Interviewer: How does an antibody grip a largely helical surface where arginines and lysines sit among aspartates and hydrophobic side chains? That is the problem posed by our target, a Sua5/YciO/YrdC/YwlC family protein from the Parcubacteria group.

The target sequence is: MLLEINTTNPEYPKIKQVVTKLKLGGVIVYPTDTIYGLGCDIFCAEAIDQIYKIKNKKATGFSFVCSDLKEIAKYAVVSDTAYRIMKRVLPGPYTFVFKATKLVPQRLIPEKKTVAIRIPDNTICLEIVKQLGHPIVSTSVNISSEPNYSDPMGIEKEFGNKVDLVINAGVLENEPSTVIDFTTDKPTLIRSGKGSIDFLDI

The starting antibody Fv is: VH: QVQLQQWGAGLLKPSETLSLTCAVYGGSLRGVDLSWIRQPPGKGLEWIGEIVLNTPPEYNPSLKSRVTMSVDTSKNQFSLKVSSVTAADTAVYFCARQGISDAKSLVWGKGTTVTVSS VL: QSVLTQPPSASGTPGQRVSISCSGSSSNIGFFVVWWYQQLPGTAPKLLIFEDDERPSGVPDRFSGSKSGTSASLAISGLRSEDEADYYCAALDIDLFDRVFGTGTKVTVL

Predicted starting complex, target first:
Amino acid sequence: MLLEINTTNPEYPKIKQVVTKLKLGGVIVYPTDTIYGLGCDIFCAEAIDQIYKIKNKKATGFSFVCSDLKEIAKYAVVSDTAYRIMKRVLPGPYTFVFKATKLVPQRLIPEKKTVAIRIPDNTICLEIVKQLGHPIVSTSVNISSEPNYSDPMGIEKEFGNKVDLVINAGVLENEPSTVIDFTTDKPTLIRSGKGSIDFLDI
Amino acid sequence: QVQLQQWGAGLLKPSETLSLTCAVYGGSLRGVDLSWIRQPPGKGLEWIGEIVLNTPPEYNPSLKSRVTMSVDTSKNQFSLKVSSVTAADTAVYFCARQGISDAKSLVWGKGTTVTVSS
Amino acid sequence: QSVLTQPPSASGTPGQRVSISCSGSSSNIGFFVVWWYQQLPGTAPKLLIFEDDERPSGVPDRFSGSKSGTSASLAISGLRSEDEADYYCAALDIDLFDRVFGTGTKVTVL
Repeated sequence: MLLEINTTNPEYPKIKQVVTKLKLGGVIVYPTDTIYGLGCDIFCAEAIDQIYKIKNKKATGFSFVCSDLKEIAKYAVVSDTAYRIMKRVLPGPYTFVFKATKLVPQRLIPEKKTVAIRIPDNTICLEIVKQLGHPIVSTSVNISSEPNYSDPMGIEKEFGNKVDLVINAGVLENEPSTVIDFTTDKPTLIRSGKGSIDFLDI
Repeated sequence: QVQLQQWGAGLLKPSETLSLTCAVYGGSLRGVDLSWIRQPPGKGLEWIGEIVLNTPPEYNPSLKSRVTMSVDTSKNQFSLKVSSVTAADTAVYFCARQGISDAKSLVWGKGTTVTVSS
Repeated sequence: QSVLTQPPSASGTPGQRVSISCSGSSSNIGFFVVWWYQQLPGTAPKLLIFEDDERPSGVPDRFSGSKSGTSASLAISGLRSEDEADYYCAALDIDLFDRVFGTGTKVTVL
């Protein structure tokens, strides 16, 4: 259940274990550059349904973790403006909202036809996505009203029976990503967060 | 209206360093792409690199080992250096400024002719 | 690396329509919007078309852009002597992580 992975130099055999779990339809808790995420393979319908059950269905704001800009472009309609911004700030603590392409599984976006995407500045997270070969689902690790989402030991206690793996990469800061809307011609700030917006004219 | 004024040495010997400067008038260095483009005699345009304030520069991979761009915010200027020049670096060099979120805000400098002699 | 290919020249008589093609790939034109620049002799390039088919203020409506698949086209209707210039397409390229320029087309007014 709990797997410790080195943050600076992730152990290849441990990353392979995580990817194998994901390929078998596993649900995992993993580190990002903001908070721990709850996720699965975007193409695994049973795992997606399990995340909906864990979130108690009021969950919104599912995002995809991608490994690079080329992968984002498969799932999102990326404008020149969005691409120019993203290549400057990614990997980083940003969530970008786009119009979804037809490659996005219908189970993940039944009504909005948008997709929220990240490339977190976290080596463990990026190695998992690279070796899996396609995005993973990302959502917050929410339970009750208590914010213990920064401590993997607390996450294991609360979620260990509901997920297949909890990655221990230490305690994370609990500052959310900056959210920018790229669904229209002009970028719109949705949420101020960890990522700087000094490069925008907003 | 934003205007660009560029200058630098126009005649170089092989192995010297090309150094060009571009001053921005009537506009900020924030929220913009600052770039250099060159045009060899009788040939098309070649992108050299770009910089956004407070981010690492991006360079054309074929030139990356010899190119350095910098920004001087106190003077509202940005610069290009190309080391170890050869005759192949003979071109008209243009600076350009474009808003990251405003495609039609693109402005070019007037160009600087650089000749690398034998 | 991907290069945007244009015919080296095009010509017409005053009042005619001239079209300039720009051939790219799925990594550039097939993915990103196309820009067109006009370069009059001895001057810097000027933005003519952005976002495939949009004109900046001050660009006459006889200039039009279009895109289909991995190719783009600039059309000049009602050709005038002042349209004699070099024309370049450009786009971002996802594999090169930057913009690429077309090979350029010299338009001559006969």

Designer: Every structure and outcome here is computed, with no experimental check. Numbering runs sequentially along each chain. Initially, the heavy loops gather around target Arg84 and Arg88, while the light loops cover target Lys70, Asp80 and Tyr83. Both chains reach target Lys87. Each trial is compared with the reference, the best design so far.

Interviewer: What comes of heavy E50W with heavy I51D?

Designer: The predicted effect is strongly negative. In CDR-H2, heavy Glu50 forms salt bridges with target Lys87 and Arg88, while heavy Ile51 only grazes Arg88. Tryptophan cannot pair with those charges, a plausible cost, but the variant has no reliable placement to confirm it.

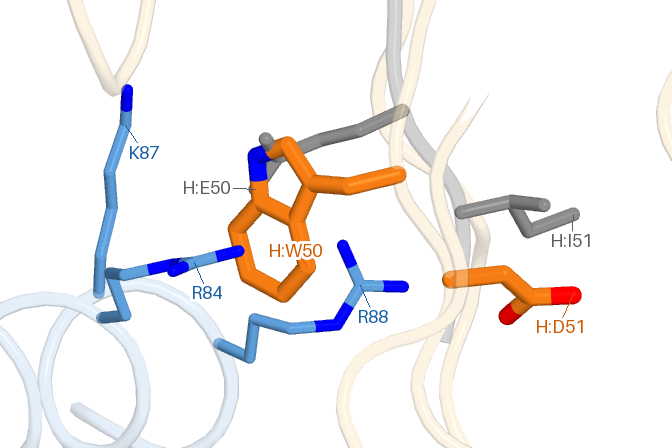
Heavy E50W and I51D are shown with target Arg84, Lys87 and Arg88, with old side chains gray, new ones orange and target residues blue. Here and below, any dashes link polar atoms that lie close in one sampled model; the discussion ignores those that don't recur across predictions.

Interviewer: And heavy I51M with light F32W?

Designer: Predicted affinity decreases sharply. Light Phe32, in CDR-L1, rests against target Asp80 and Tyr83. A larger ring may not fit, or methionine may disturb CDR-H2; the new contacts are too uncertain to say.

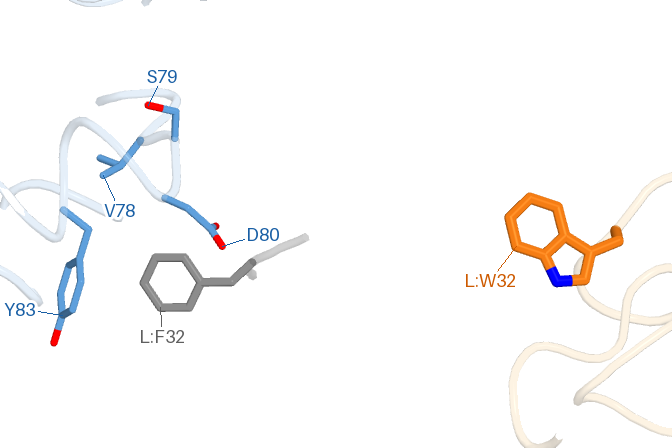
Light F32W is laid onto the earlier design's pose, beside target Asp80 and Tyr83.

Interviewer: What about heavy G31L and I51V?

Designer: They are predicted to be very damaging. Heavy Gly31, in CDR-H1, just brushes target Phe199, and leucine could crowd that spot or strain the loop, though no dependable complex emerges. Heavy Ile51 never changes alone, so its part remains unknown.

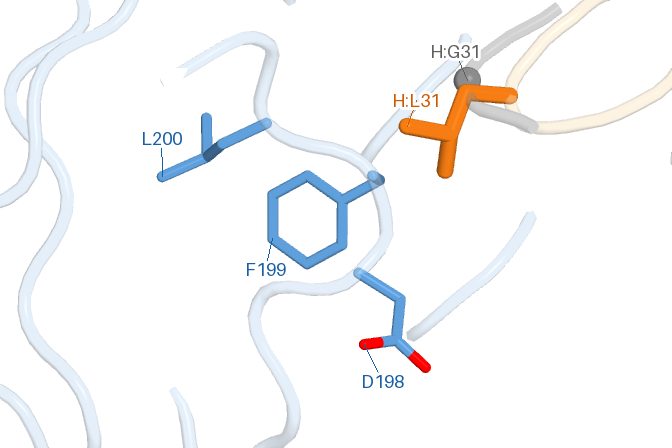
Heavy G31L appears with target Asp198, Phe199 and Leu200.

Interviewer: Suppose heavy I100F and S101H come with light D95Q?

Designer: Predicted affinity decreases greatly. In CDR-H3, heavy Ile100 lies against target Ile85 and hydrogen bonds to Arg84 through its backbone, while heavy Ser101 touches target Pro187. Light Asp95 pairs with target Lys70. With the variant's position unresolved, added bulk and lost charge are both suspects.

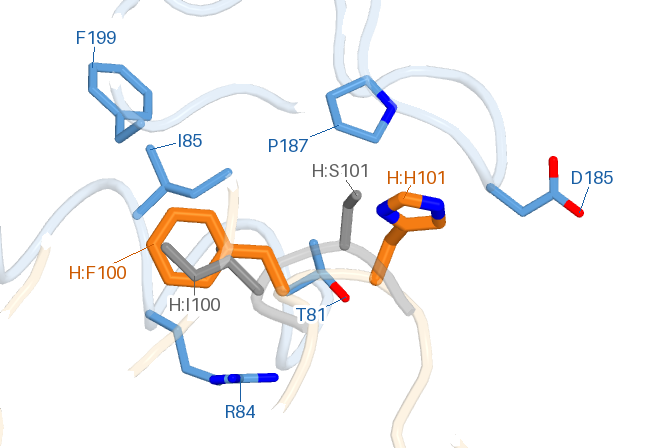
Heavy I100F and S101H are drawn near target Arg84, Ile85 and Pro187.

Interviewer: How does light D93N fare alone?

Designer: Its predicted effect is negative. Light Asp93, in CDR-L3, hardly meets target Tyr83, and the asparagine variant cannot be placed with confidence. The contacts do not explain this result.

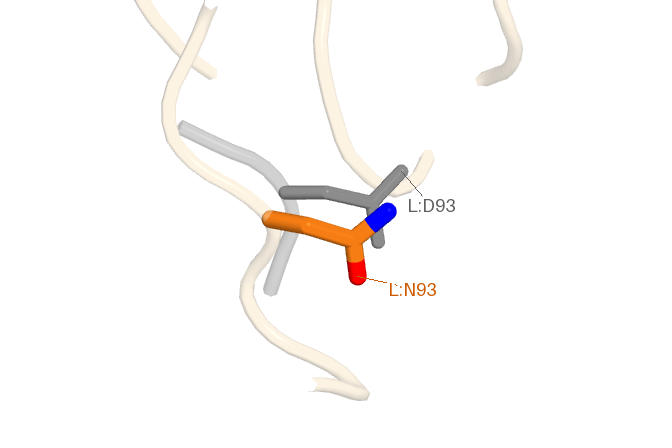
Light D93N is shown, with no target residue close enough to draw.

Interviewer: What happens with heavy R30Y, heavy G99T and light D95G?

Designer: The combination is predicted to be severely damaging. It removes the charges that link heavy Arg30 to target Asp198 and light Asp95 to target Lys70. It also adds a branched side chain at heavy Gly99, which skims target Arg84. Any of these could matter, and there is no trustworthy pose to consult.

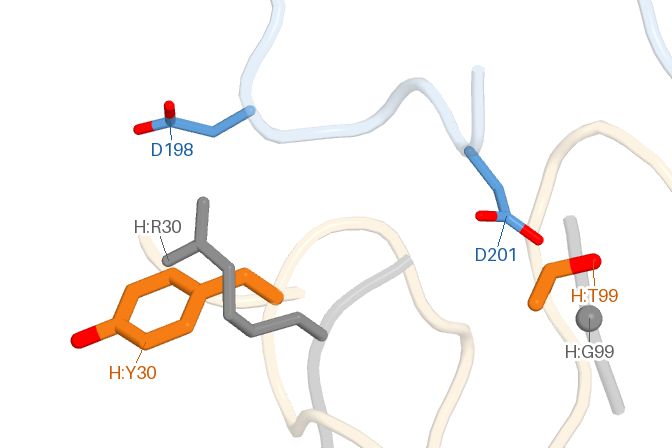
Heavy R30Y and G99T appear with target Asp198 and Asp201.

Interviewer: And heavy R30I with heavy T55E?

Designer: There is a large decrease in predicted affinity, so the start remains the reference. Isoleucine cannot keep the salt bridge to target Asp198. Heavy Thr55 leans on target Arg88, where glutamate might seem suitable, but the modelled complex is too uncertain to show any pairing.

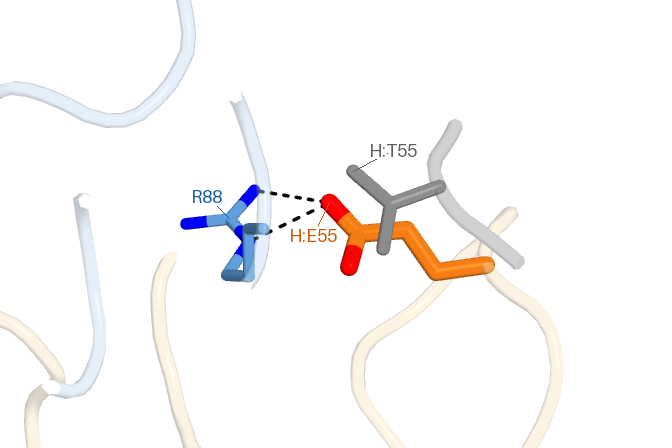
Heavy T55E is shown beside target Arg88.

Interviewer: What about light V33S, F97R and D98A?

Designer: Predicted affinity increases greatly, and all three enter the reference. Light Ser33 keeps valine's backbone hydrogen bond to target Asp80 and adds another through its hydroxyl, a natural partner for a carboxylate. Light Phe97 uses its own backbone to bond with target Lys87, whereas Arg97 bonds to that lysine's backbone. Light Ala98 gives up aspartate's salt bridge to the same lysine and makes no lasting contact. The credit cannot be assigned to any single change.

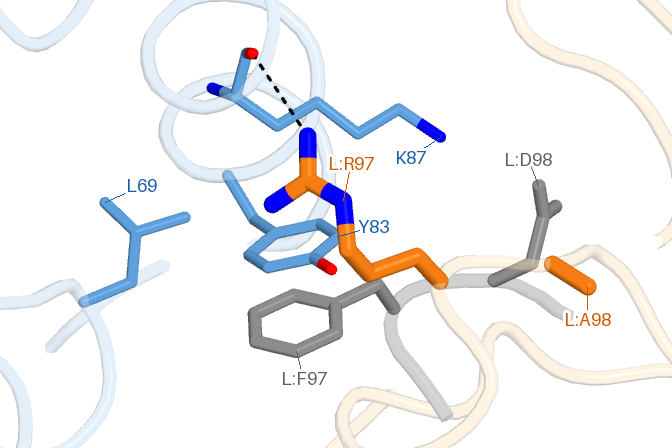
Light F97R and D98A are drawn with target Leu69, Tyr83 and Lys87.

Interviewer: What does light R97D do from there?

Designer: It is predicted to be damaging, so arginine stays. In place of the bond to target Lys87's backbone, light Asp97 nestles against that lysine, forms a salt bridge with it and hydrogen bonds to target Tyr83. However, heavy Glu50 loses its bridge to Lys87, and light Ser33 its side-chain bond to target Asp80. Those losses may outweigh the local gains.

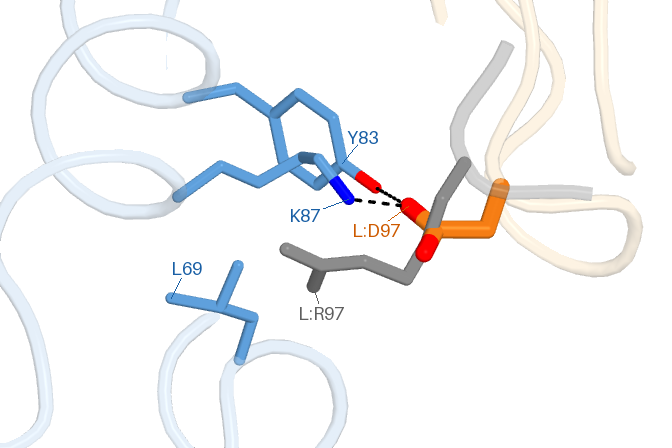
Light R97D appears with target Leu69, Tyr83 and Lys87.

Interviewer: And heavy E58D?

Designer: The predicted effect is positive, and the change is carried forward. In the reference, heavy Glu58 of CDR-H2 simply lies against target Lys87. Aspartate forms salt bridges with target Lys87 and Arg88. Since the charge is unchanged, the shorter side chain probably positions it better.

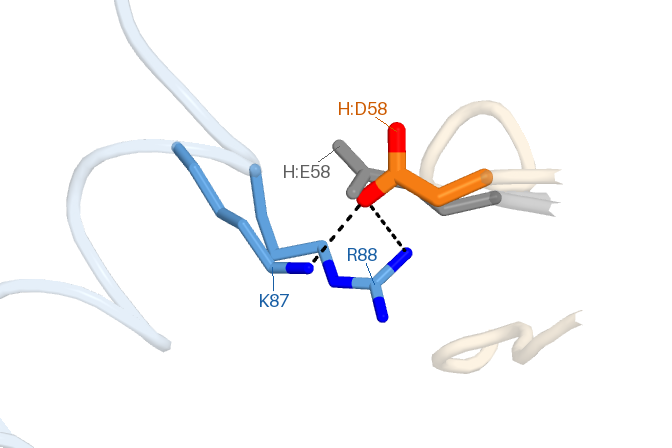
Heavy E58D is shown with target Lys87 and Arg88.

Interviewer: How do heavy V52L and Q98E compare?

Designer: They are predicted to be tolerated, with no clear gain, and the reference stands. Heavy Leu52 keeps valine's contact with target Arg88 and also reaches Phe199. Heavy Glu98 turns glutamine's hydrogen bond with target Arg84 into a salt bridge. Perhaps offsetting this, heavy Glu50 loses its bridge to target Lys87, and heavy Pro56 and Ile100 lose backbone bonds to target Arg88 and Arg84, respectively.

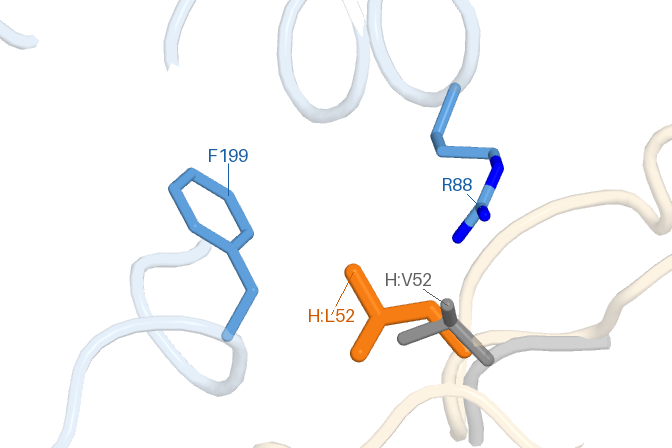
Heavy V52L is drawn beside target Arg88 and Phe199.

Interviewer: What about heavy P57E with heavy Q98D?

Designer: Predicted affinity is essentially unchanged, and neither is kept. Heavy position 57 scarcely reaches target Arg88 with either side chain. Heavy Asp98 replaces the hydrogen bond to target Arg84 with a salt bridge, but heavy Ile100 again loses its backbone bond there, suggesting an even trade.

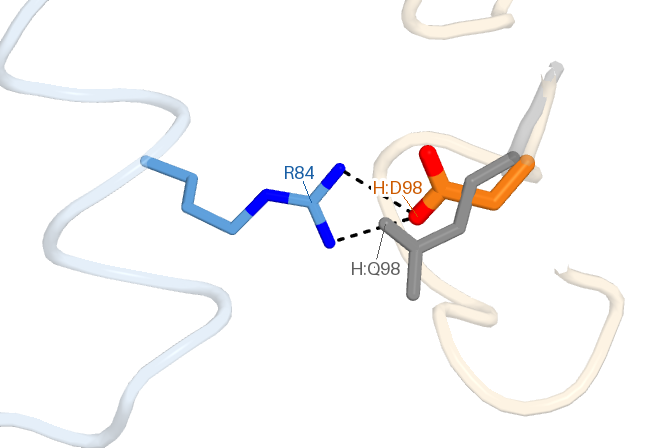
Heavy Q98D appears next to target Arg84.

Interviewer: And the trial of heavy D33F and S101Y?

Designer: The pair is predicted to be advantageous and joins the reference. Heavy Asp33 by now has salt bridges to target Arg84 and Arg88; phenylalanine trades them for packing against Arg84. Where heavy Ser101 meets only target Pro187, tyrosine also contacts Thr81, Lys186, Leu200 and Ile202, and hydrogen bonds to Leu200's backbone. A ring tipped with a hydroxyl seems suited to this partly hydrophobic patch, though neither change is tested alone.

Elsewhere, heavy Glu50 switches a salt bridge from target Lys87 to Arg84 and gains a backbone bond to Arg88. Heavy Asn54 gains a hydrogen bond to target Asp198, while heavy Ile100 loses its hold on target Arg84 and Ile85.

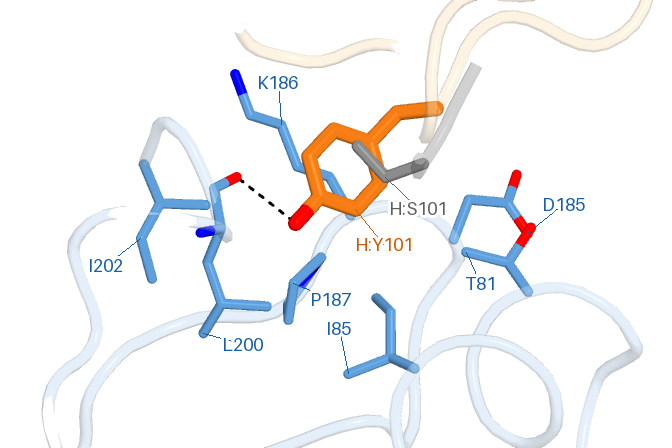
Heavy S101Y is shown with target Thr81, Lys186, Pro187, Leu200 and Ile202.

Interviewer: What does light R97E do?

Designer: The predicted effect is neutral, and arginine is retained. Glutamate keeps the backbone hydrogen bond that light Arg97 now makes to target Lys87, but loses the packing against it. Negative charge alone therefore seems not to explain aspartate's result, although the reference has changed since that trial.

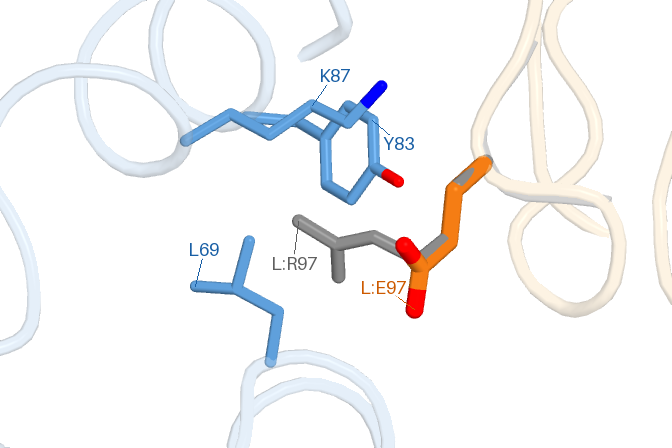
Light R97E is drawn with target Leu69, Tyr83 and Lys87.

Interviewer: Which design comes out best overall?

Designer: The one carrying heavy D33F, E58D and S101Y with light V33S, F97R and D98A. Its predicted affinity is far above the start's, and its interface is modelled with confidence.

Its sequence is: VH: QVQLQQWGAGLLKPSETLSLTCAVYGGSLRGVFLSWIRQPPGKGLEWIGEIVLNTPPDYNPSLKSRVTMSVDTSKNQFSLKVSSVTAADTAVYFCARQGIYDAKSLVWGKGTTVTVSS VL: QSVLTQPPSASGTPGQRVSISCSGSSSNIGFFSVWWYQQLPGTAPKLLIFEDDERPSGVPDRFSGSKSGTSASLAISGLRSEDEADYYCAALDIDLRARVFGTGTKVTVL

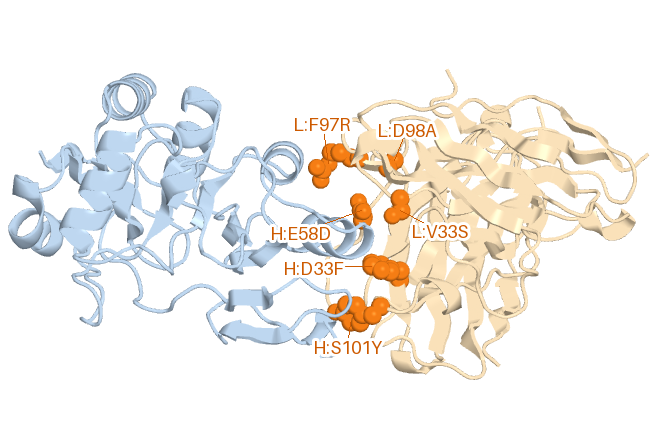
The whole final complex shows the target in pale blue and the binder in pale orange, with side chains that differ from the start as orange spheres.

Interviewer: So what does this target want from a binder?

Designer: The predictions favor CDR-H2 acids facing target Arg84, Lys87 and Arg88: glutamate at heavy 50 and the shorter aspartate at heavy 58. They also favor heavy Phe33 and Tyr101 together, the first against target Arg84 and the second across the patch around target Pro187 and Leu200. Light Phe32, Leu92 and Ile94 supply hydrophobic cover for target Tyr83. Light Ser33, beside target Asp80, is favored as a set with light Arg97 and Ala98.

The predictions argue against light Asn93 and light Asp97. More tentatively, since these changes come in groups, they discourage enlarging heavy Gly31 or light Phe32, or removing the charges of heavy Arg30, heavy Glu50 or light Asp95. Acids at heavy 98 bring no evident benefit in the pairs tried, so weigh each new salt bridge against the contacts lost elsewhere.